Stepwise mutation of an antibody Fv against a fatty acid-binding protein

The target is a fatty acid-binding protein from Gamasina: MSQFIGSWKLTESEKFDDLLSEMGVGFVLRKFAQTATPTVNISQDGDKWKLETVTSLKTSVIEFKMGEEFVEKRLDGNDVRSIMTLEGDKMIQKQFPNEAKKLKEVLITRWVDGSTLHVLAECNKVSSTRKYAKQ

The starting Fv, numbered sequentially along each chain, is: VH: EVQLQQSGAELVRAGSSVKMSCKASGYSFTGSDINWVKQRPGQGLEWIGYILPLLDIVKYNEKFKGKTTLTVDKSSSTAYMQLRSLTSEDSAVYFCARDPVGQKYYGWAYWGQGTTLTVSS VL: DIQMTQTTSSLSASLGDRVTISCRASQDISKELNWYQQKPDGTVKLLIYYTNKLNSGVPSRFSGSGSGTDYSLTISNLEQEDIATYFCQQFYDLSFTFGGGTKLEIK

Structure prediction before any mutation:
Amino acid sequence: MSQFIGSWKLTESEKFDDLLSEMGVGFVLRKFAQTATPTVNISQDGDKWKLETVTSLKTSVIEFKMGEEFVEKRLDGNDVRSIMTLEGDKMIQKQFPNEAKKLKEVLITRWVDGSTLHVLAECNKVSSTRKYAKQ
Amino acid sequence: EVQLQQSGAELVRAGSSVKMSCKASGYSFTGSDINWVKQRPGQGLEWIGYILPLLDIVKYNEKFKGKTTLTVDKSSSTAYMQLRSLTSEDSAVYFCARDPVGQKYYGWAYWGQGTTLTVSS
Amino acid sequence: DIQMTQTTSSLSASLGDRVTISCRASQDISKELNWYQQKPDGTVKLLIYYTNKLNSGVPSRFSGSGSGTDYSLTISNLEQEDIATYFCQQFYDLSFTFGGGTKLEIK
Repeated sequence: MSQFIGSWKLTESEKFDDLLSEMGVGFVLRKFAQTATPTVNISQDGDKWKLETVTSLKTSVIEFKMGEEFVEKRLDGNDVRSIMTLEGDKMIQKQFPNEAKKLKEVLITRWVDGSTLHVLAECNKVSSTRKYAKQ
Repeated sequence: EVQLQQSGAELVRAGSSVKMSCKASGYSFTGSDINWVKQRPGQGLEWIGYILPLLDIVKYNEKFKGKTTLTVDKSSSTAYMQLRSLTSEDSAVYFCARDPVGQKYYGWAYWGQGTTLTVSS
Repeated sequence: DIQMTQTTSSLSASLGDRVTISCRASQDISKELNWYQQKPDGTVKLLIYYTNKLNSGVPSRFSGSGSGTDYSLTISNLEQEDIATYFCQQFYDLSFTFGGGTKLEIK
């Protein structure tokens, strides 16, 4: 059973507003995002994974298989091409750029340390770290 | 390139309603607020309100509550403003405007060309 | 609601002059203030955002300053194309109110 499987509640967030800005998320939407404390639910059925992000304003669900491209519906309403891989004890998510919509590449690295899920997100030269506690 | 294309001039009778549009292109429509501004002849700029399409959140300047309705059609990337119960005080140029993508701070770098509304008595 | 006041409604200056346009907020807005230029043809452009940051393509003769409740826009070496009306705008409380505008004319 993967260490990622479970329900994870946000406890710490650093530079997330800067990251969202670099990703092209508008100022007003970022103001609403600042008040969110999401829960991330990760589950697996065979080779199919599900990552659900629950907030008071919106719930997002992505379903994927490792190594296979999929269309990700981001919480900011953009559809992006994405791929998820496992590299050692880390889950690596790449969101591909879309120049027509001015969407930049985003790299998200997840790992579990004890009962903490760490999330490092990078866009251009901006990075954000978030920590979630296992429920 | 980011563009905001507004609908054409309107001449309408007092007491009626009008709906004008602002079509966006060249950026991600749903993640950014769209603002509306009124300017009467010889007068300053007056903020009417914004709509944030992703969350269907609208905020109005108190002066315009009851006068205006802001909506969007996400499939066409178009914002709409409806004005009701028109009087001569509603004769003005109306602008749409938005903040650029990717800036940390806030400022409306993109403006539509304006829609002139003339209300006849 | 935050009120934005530009007490000078019109202003005349000569080419090459240094001109300062003032704007006052009814409360501290933590530098969350923009300046816009409206040309006589009605075209509106963002000049300065967040008090002192120049928008792309804006000439360096434009500058902004201020803090708390008091803000200003300065135009050094005034040029003919600077004939316009200038508006401040706060974005502190997401209600985006404008000042009344200052019309600049060249003598």

All structures and effects on binding described here come from computation, not experiment.

Step 1 introduces light D93S, and we'd expect binding on par with the starting sequence's. Neither side chain makes a lasting target contact from this CDR-L3 position, although neighboring light L94 loses its packing against target F27. The starting Fv remains the parent sequence, the best design so far.

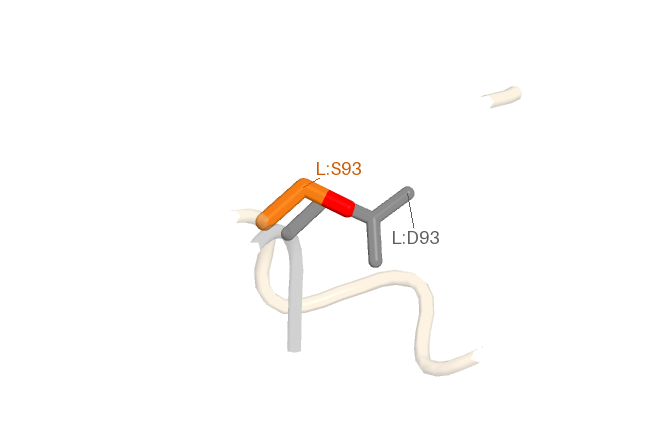
Light D93S has no target residue near enough to draw; close-ups show old side chains in gray, new ones in orange and target residues in blue. Only one of the repeated predictions is pictured each time, with dashes for its possible hydrogen bonds; only those that persist from model to model count as bonds in the text.

Step 2 combines heavy S28N, D99E and V101S, and the takeaway is that predicted binding improves. In CDR-H3, heavy D99 only grazes target F27, whereas E99 lies against target G26 and F27 and hydrogen-bonds to the F27 backbone. Heavy position 28 loses its hydrogen bond to target N78, heavy position 101 loosens its contact with target G24, and heavy Y27 meets target K101. Glutamate's extra reach plausibly outweighs the losses, but no mutation is isolated. This variant becomes the parent sequence.

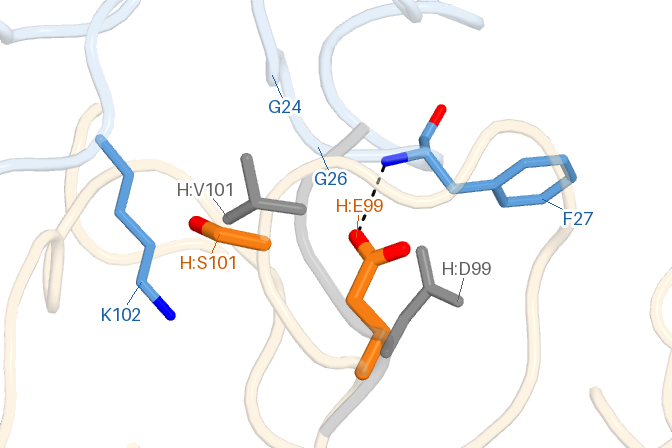
Heavy D99E and V101S are shown with target G24, G26, F27 and K102.

In step 3, heavy K104P is predicted to be neutral for binding. This CDR-H3 position gives up a salt bridge to target D18, packing against target S21 and a backbone hydrogen bond to target R30, and forms a backbone hydrogen bond to S21. The salt bridge therefore seems dispensable. The parent sequence is retained.

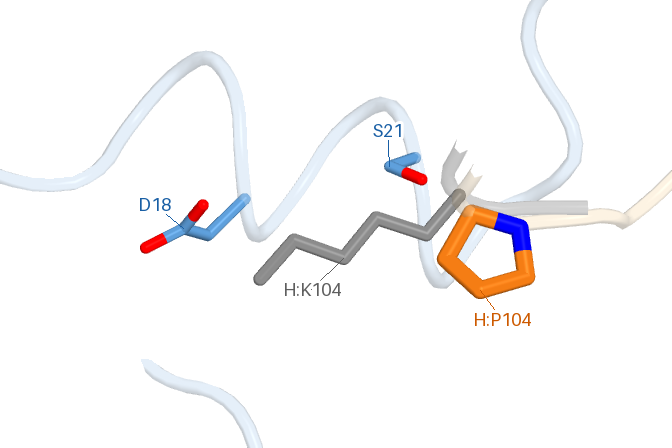
Heavy K104P is shown with target D18 and S21.

With heavy L52N in step 4, the computed affinity falls sharply. The CDR-H2 leucine rests against target helix residues L29 and F32, while asparagine reaches only L29. Heavy L54 also loses target L29. A polar amide is probably a poor match for this hydrophobic surface, and the mutation is dropped.

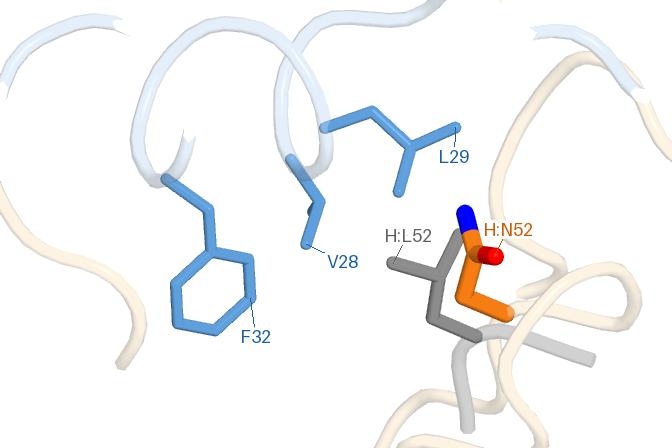
Heavy L52N is shown with target V28, L29 and F32.

When heavy L54F is modeled in step 5, the stability of the complex is essentially unaffected. Leucine contacts target L29 and D76; phenylalanine leaves L29 and spreads across target K58, K73, L75, D76 and G77. The broader footprint brings no predicted advantage, so the parent sequence stands.

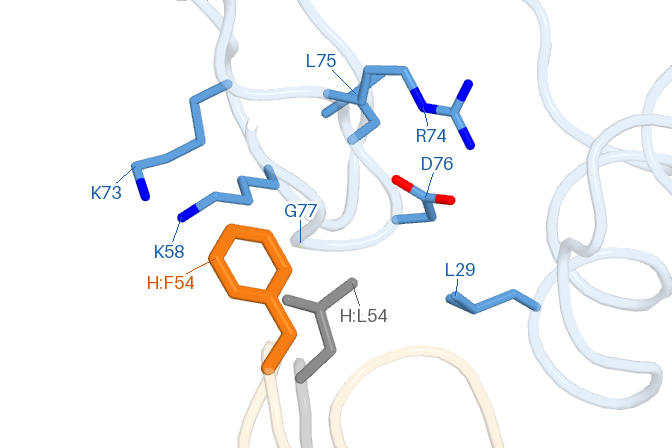
Heavy L54F is shown with target L29, K58 and K73 through G77.

For the step 6 variant, heavy N28S, Y50R and L52H, we'd expect much weaker binding than the parent sequence's. Beforehand, heavy Y50 covers target V28, heavy L52 covers target L29 and F32, and heavy N28 is peripheral. The variant cannot be placed reliably on the target, so its contacts are unknown. Charged or polar groups facing the hydrophobic helix are a likely cause, in line with step 4. None of the mutations is kept.

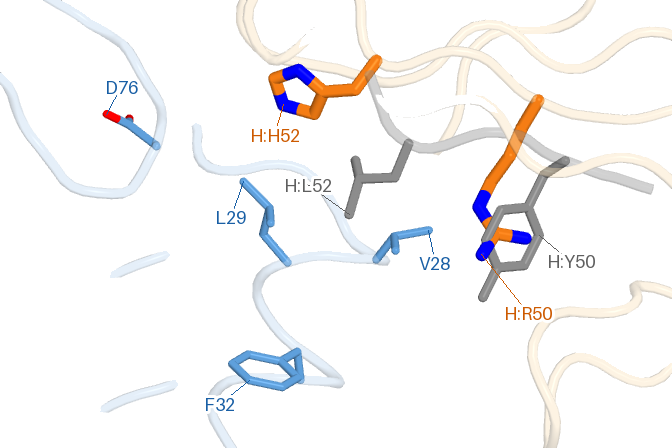
Heavy L52H and Y50R are shown with target V28, L29, F32 and D76.

Step 7 joins heavy D33V and Q103E with light L94F, and predicted binding deteriorates greatly. Heavy position 33 still contacts target V28, and heavy E103 forms a backbone hydrogen bond to target S21, which glutamine only brushes. Light F94 keeps target K31 but loses F27, and heavy K104 loses its bond to target R30. These modest shifts do not explain so large a decline. The variant is discarded.

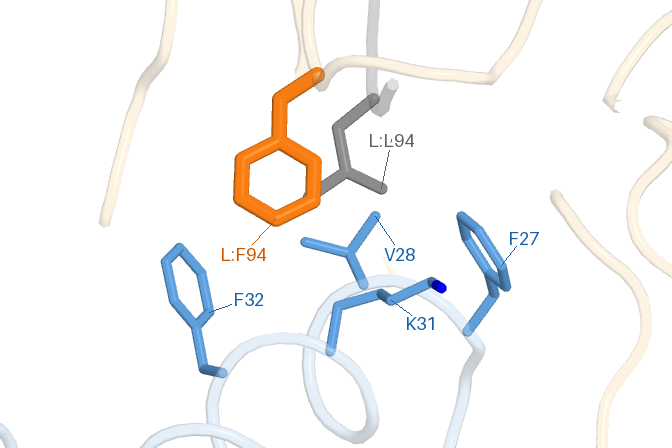
Light L94F is shown with target F27, V28, K31 and F32.

Applied in step 8, heavy L54V is predicted to benefit binding. Valine keeps leucine's contacts with target L29 and D76, while heavy L55 gains target F32 and heavy I57 gains target L57. Packing is lost between heavy E99 and target F27, and between heavy Y27 and target K101. Since phenylalanine brings no gain here, a compact side chain may help CDR-H2 settle against the target. The mutation enters the parent sequence.

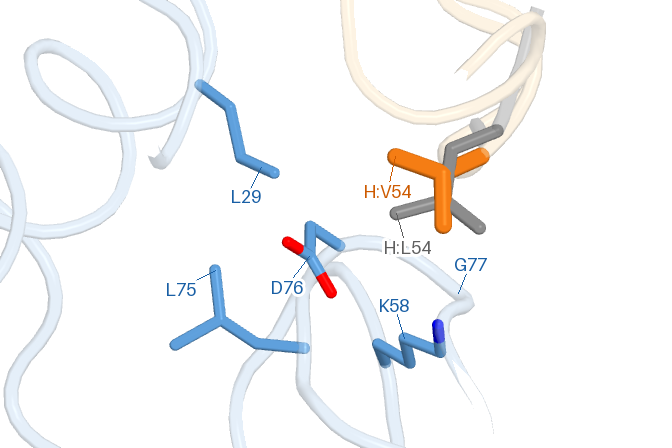
Heavy L54V is shown with target L29, K58, L75, D76 and G77.

With light S95P in step 9, the expected affinity falls. Neither residue steadily touches the target, but adjacent light L94 loses target F27, V28 and K31. Proline restricts the backbone and probably reshapes CDR-L3, drawing the leucine away. Serine stays.

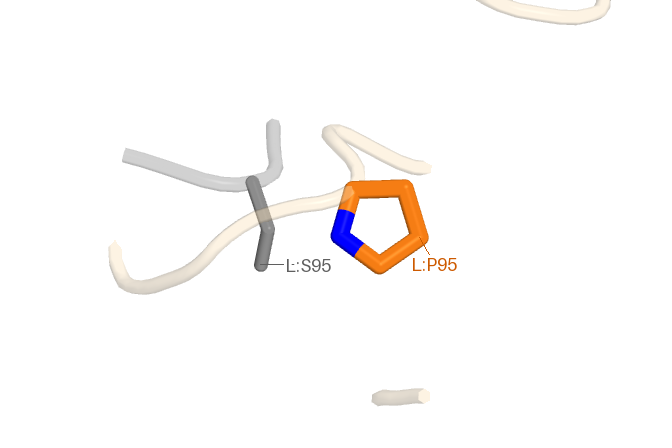
Light S95P is shown with no target residue close enough to draw.

When heavy I57V is modeled in step 10, the complex is about as stable as before. The shorter CDR-H2 side chain retains target F32 and lets go of target L57, suggesting that the latter contact matters little. Heavy E99 also regains packing against target F27. The parent sequence is unchanged.

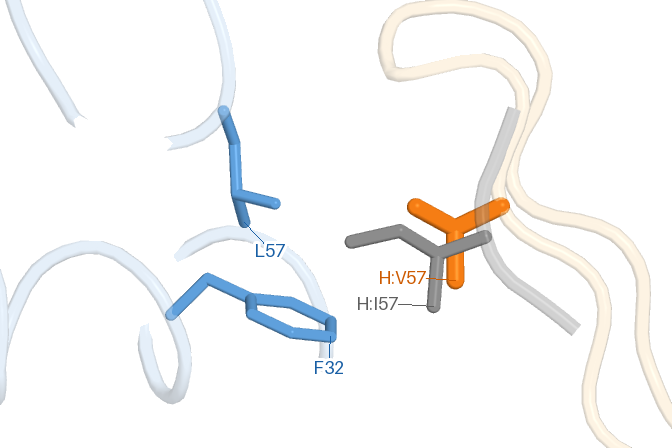
Heavy I57V is shown with target F32 and L57.

For heavy Y27A in step 11, we'd expect binding to match the parent sequence's. At this stage the CDR-H1 tyrosine only skims target K101 and K102, and alanine makes no lasting contact. The ring appears to contribute little, but the mutation is not adopted.

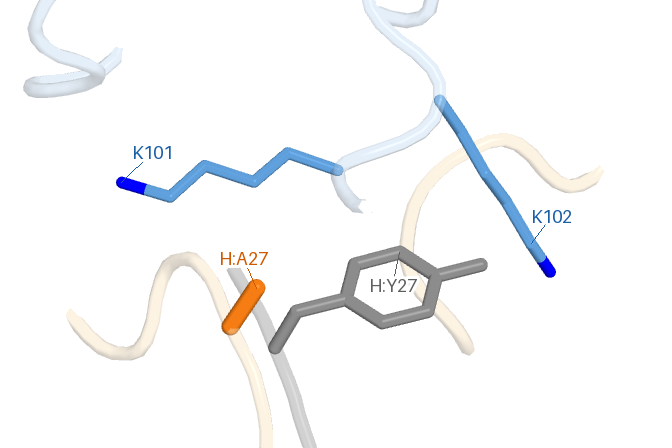
Heavy Y27A is shown with target K101 and K102.

The takeaway for heavy Y106R, in step 12, is that computed binding deteriorates. The CDR-H3 tyrosine lies against target F27, whereas arginine finds no stable partner. Light F96 picks up a contact with F27, apparently without making up for the lost aromatic packing. Tyrosine is retained.

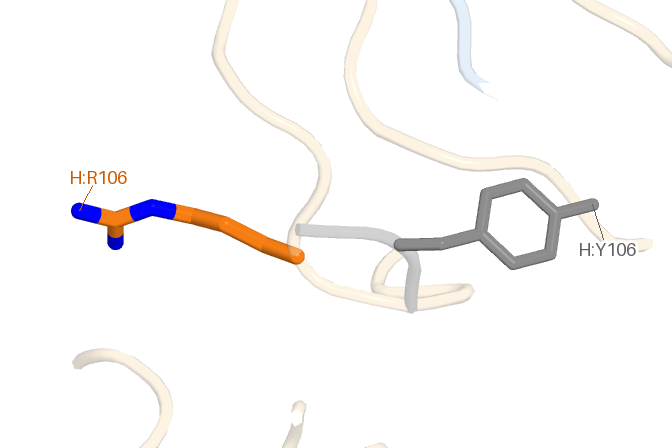
Heavy Y106R is shown with the old binder laid onto the new pose and no target residue near enough to draw.

In step 13, heavy D33Y and K104R with light F96W are predicted to be highly detrimental to binding. In the parent sequence, heavy D33 and light F96 both contact target V28, and heavy K104 makes a backbone hydrogen bond to target R30. No dependable arrangement emerges for the variant. Larger rings may crowd V28, although the mutations' effects cannot be separated. All are dropped.

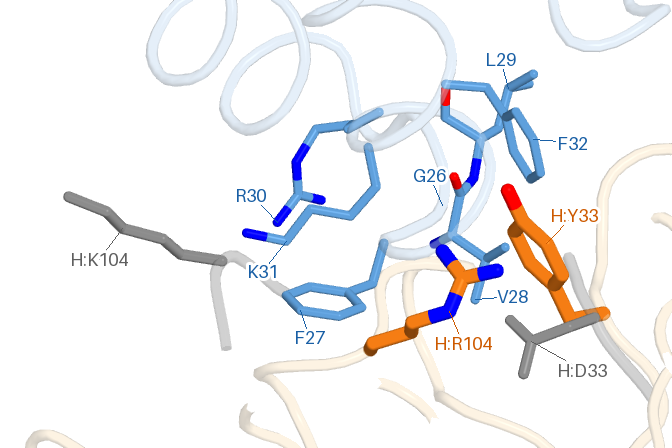
Heavy K104R and D33Y, with the variant laid onto the earlier design's pose, are shown beside target G26 through F32.

With heavy T30L and W108M in step 14, the predicted affinity rises. In CDR-H1, threonine only brushes target D76 and G77, while leucine sits against G77. Heavy position 108 has no persistent target contact before or after, so any effect from it is presumably indirect. Heavy E99 regains packing against target F27 and adds a hydrogen bond to the target V28 backbone. Heavy Y27 regains target K101, and heavy I57 loses target L57. Either mutation could be responsible, and both join the parent sequence.

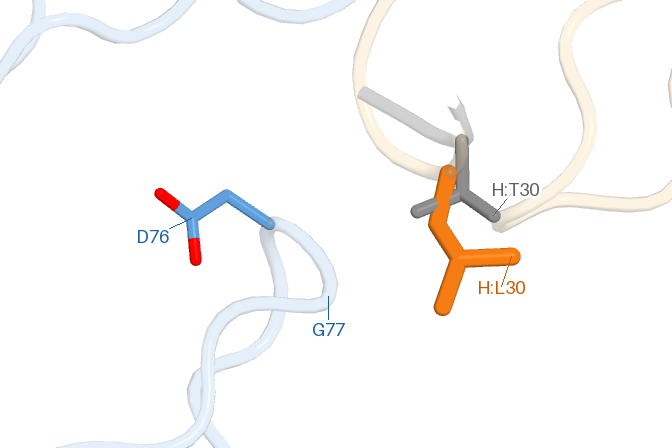
Heavy T30L is shown with target D76 and G77.

When heavy E99D and Q103H are modeled in step 15, the complex is destabilized. Aspartate loses glutamate's packing against target G26 and F27 and its hydrogen bonds to the backbone of target F27 and V28. Heavy H103 keeps a backbone hydrogen bond to target R30 and adds one to S21, while heavy Y27 loses target K101 and K102. As in step 2, the shorter acid seems unable to reach the helix backbone, though it is never tested alone. The parent sequence is kept.

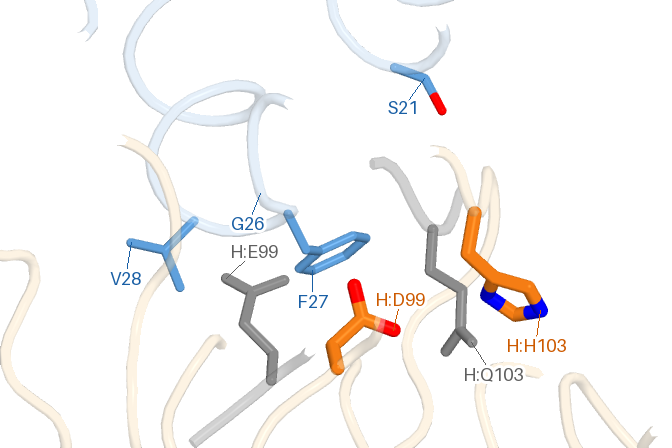
Heavy E99D and Q103H are shown with target S21, G26, F27 and V28.

The best design is the step 14 variant, carrying heavy S28N, T30L, L54V, D99E, V101S and W108M. Its interface is modeled with confidence, and it is predicted to bind far better than the starting Fv: VH: EVQLQQSGAELVRAGSSVKMSCKASGYNFLGSDINWVKQRPGQGLEWIGYILPVLDIVKYNEKFKGKTTLTVDKSSSTAYMQLRSLTSEDSAVYFCAREPSGQKYYGMAYWGQGTTLTVSS VL: DIQMTQTTSSLSASLGDRVTISCRASQDISKELNWYQQKPDGTVKLLIYYTNKLNSGVPSRFSGSGSGTDYSLTISNLEQEDIATYFCQQFYDLSFTFGGGTKLEIK

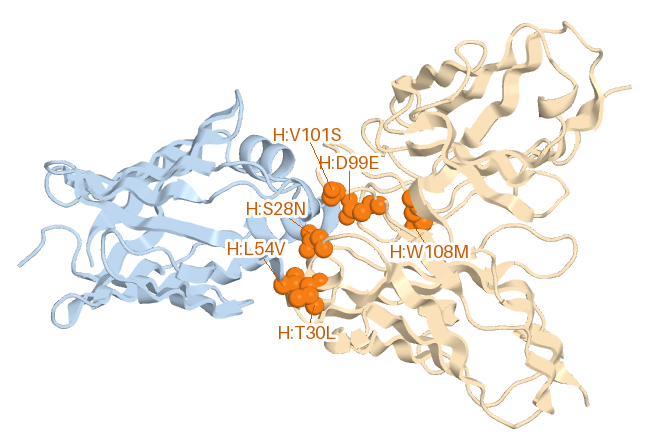
The final complex shows the target in pale blue and the binder in pale orange, with side chains that differ from the start as orange spheres.

The predictions favor a binder that covers the target's hydrophobic helix residues F27, V28, L29 and F32. Leucine at heavy 52 and tyrosine at heavy 106 have the most direct support, with heavy Y50, L55 and I57 and light F91, L94 and F96 completing the cover. A compact valine is preferred at heavy 54. Evidence from combined mutations also favors glutamate at heavy 99, long enough to bond to the helix backbone, and heavy L30 together with M108. The salt bridge to target D18 appears optional. The predictions argue against polar replacements for heavy L52, arginine at heavy 106, proline at light 95 and, less certainly, added bulk around target V28.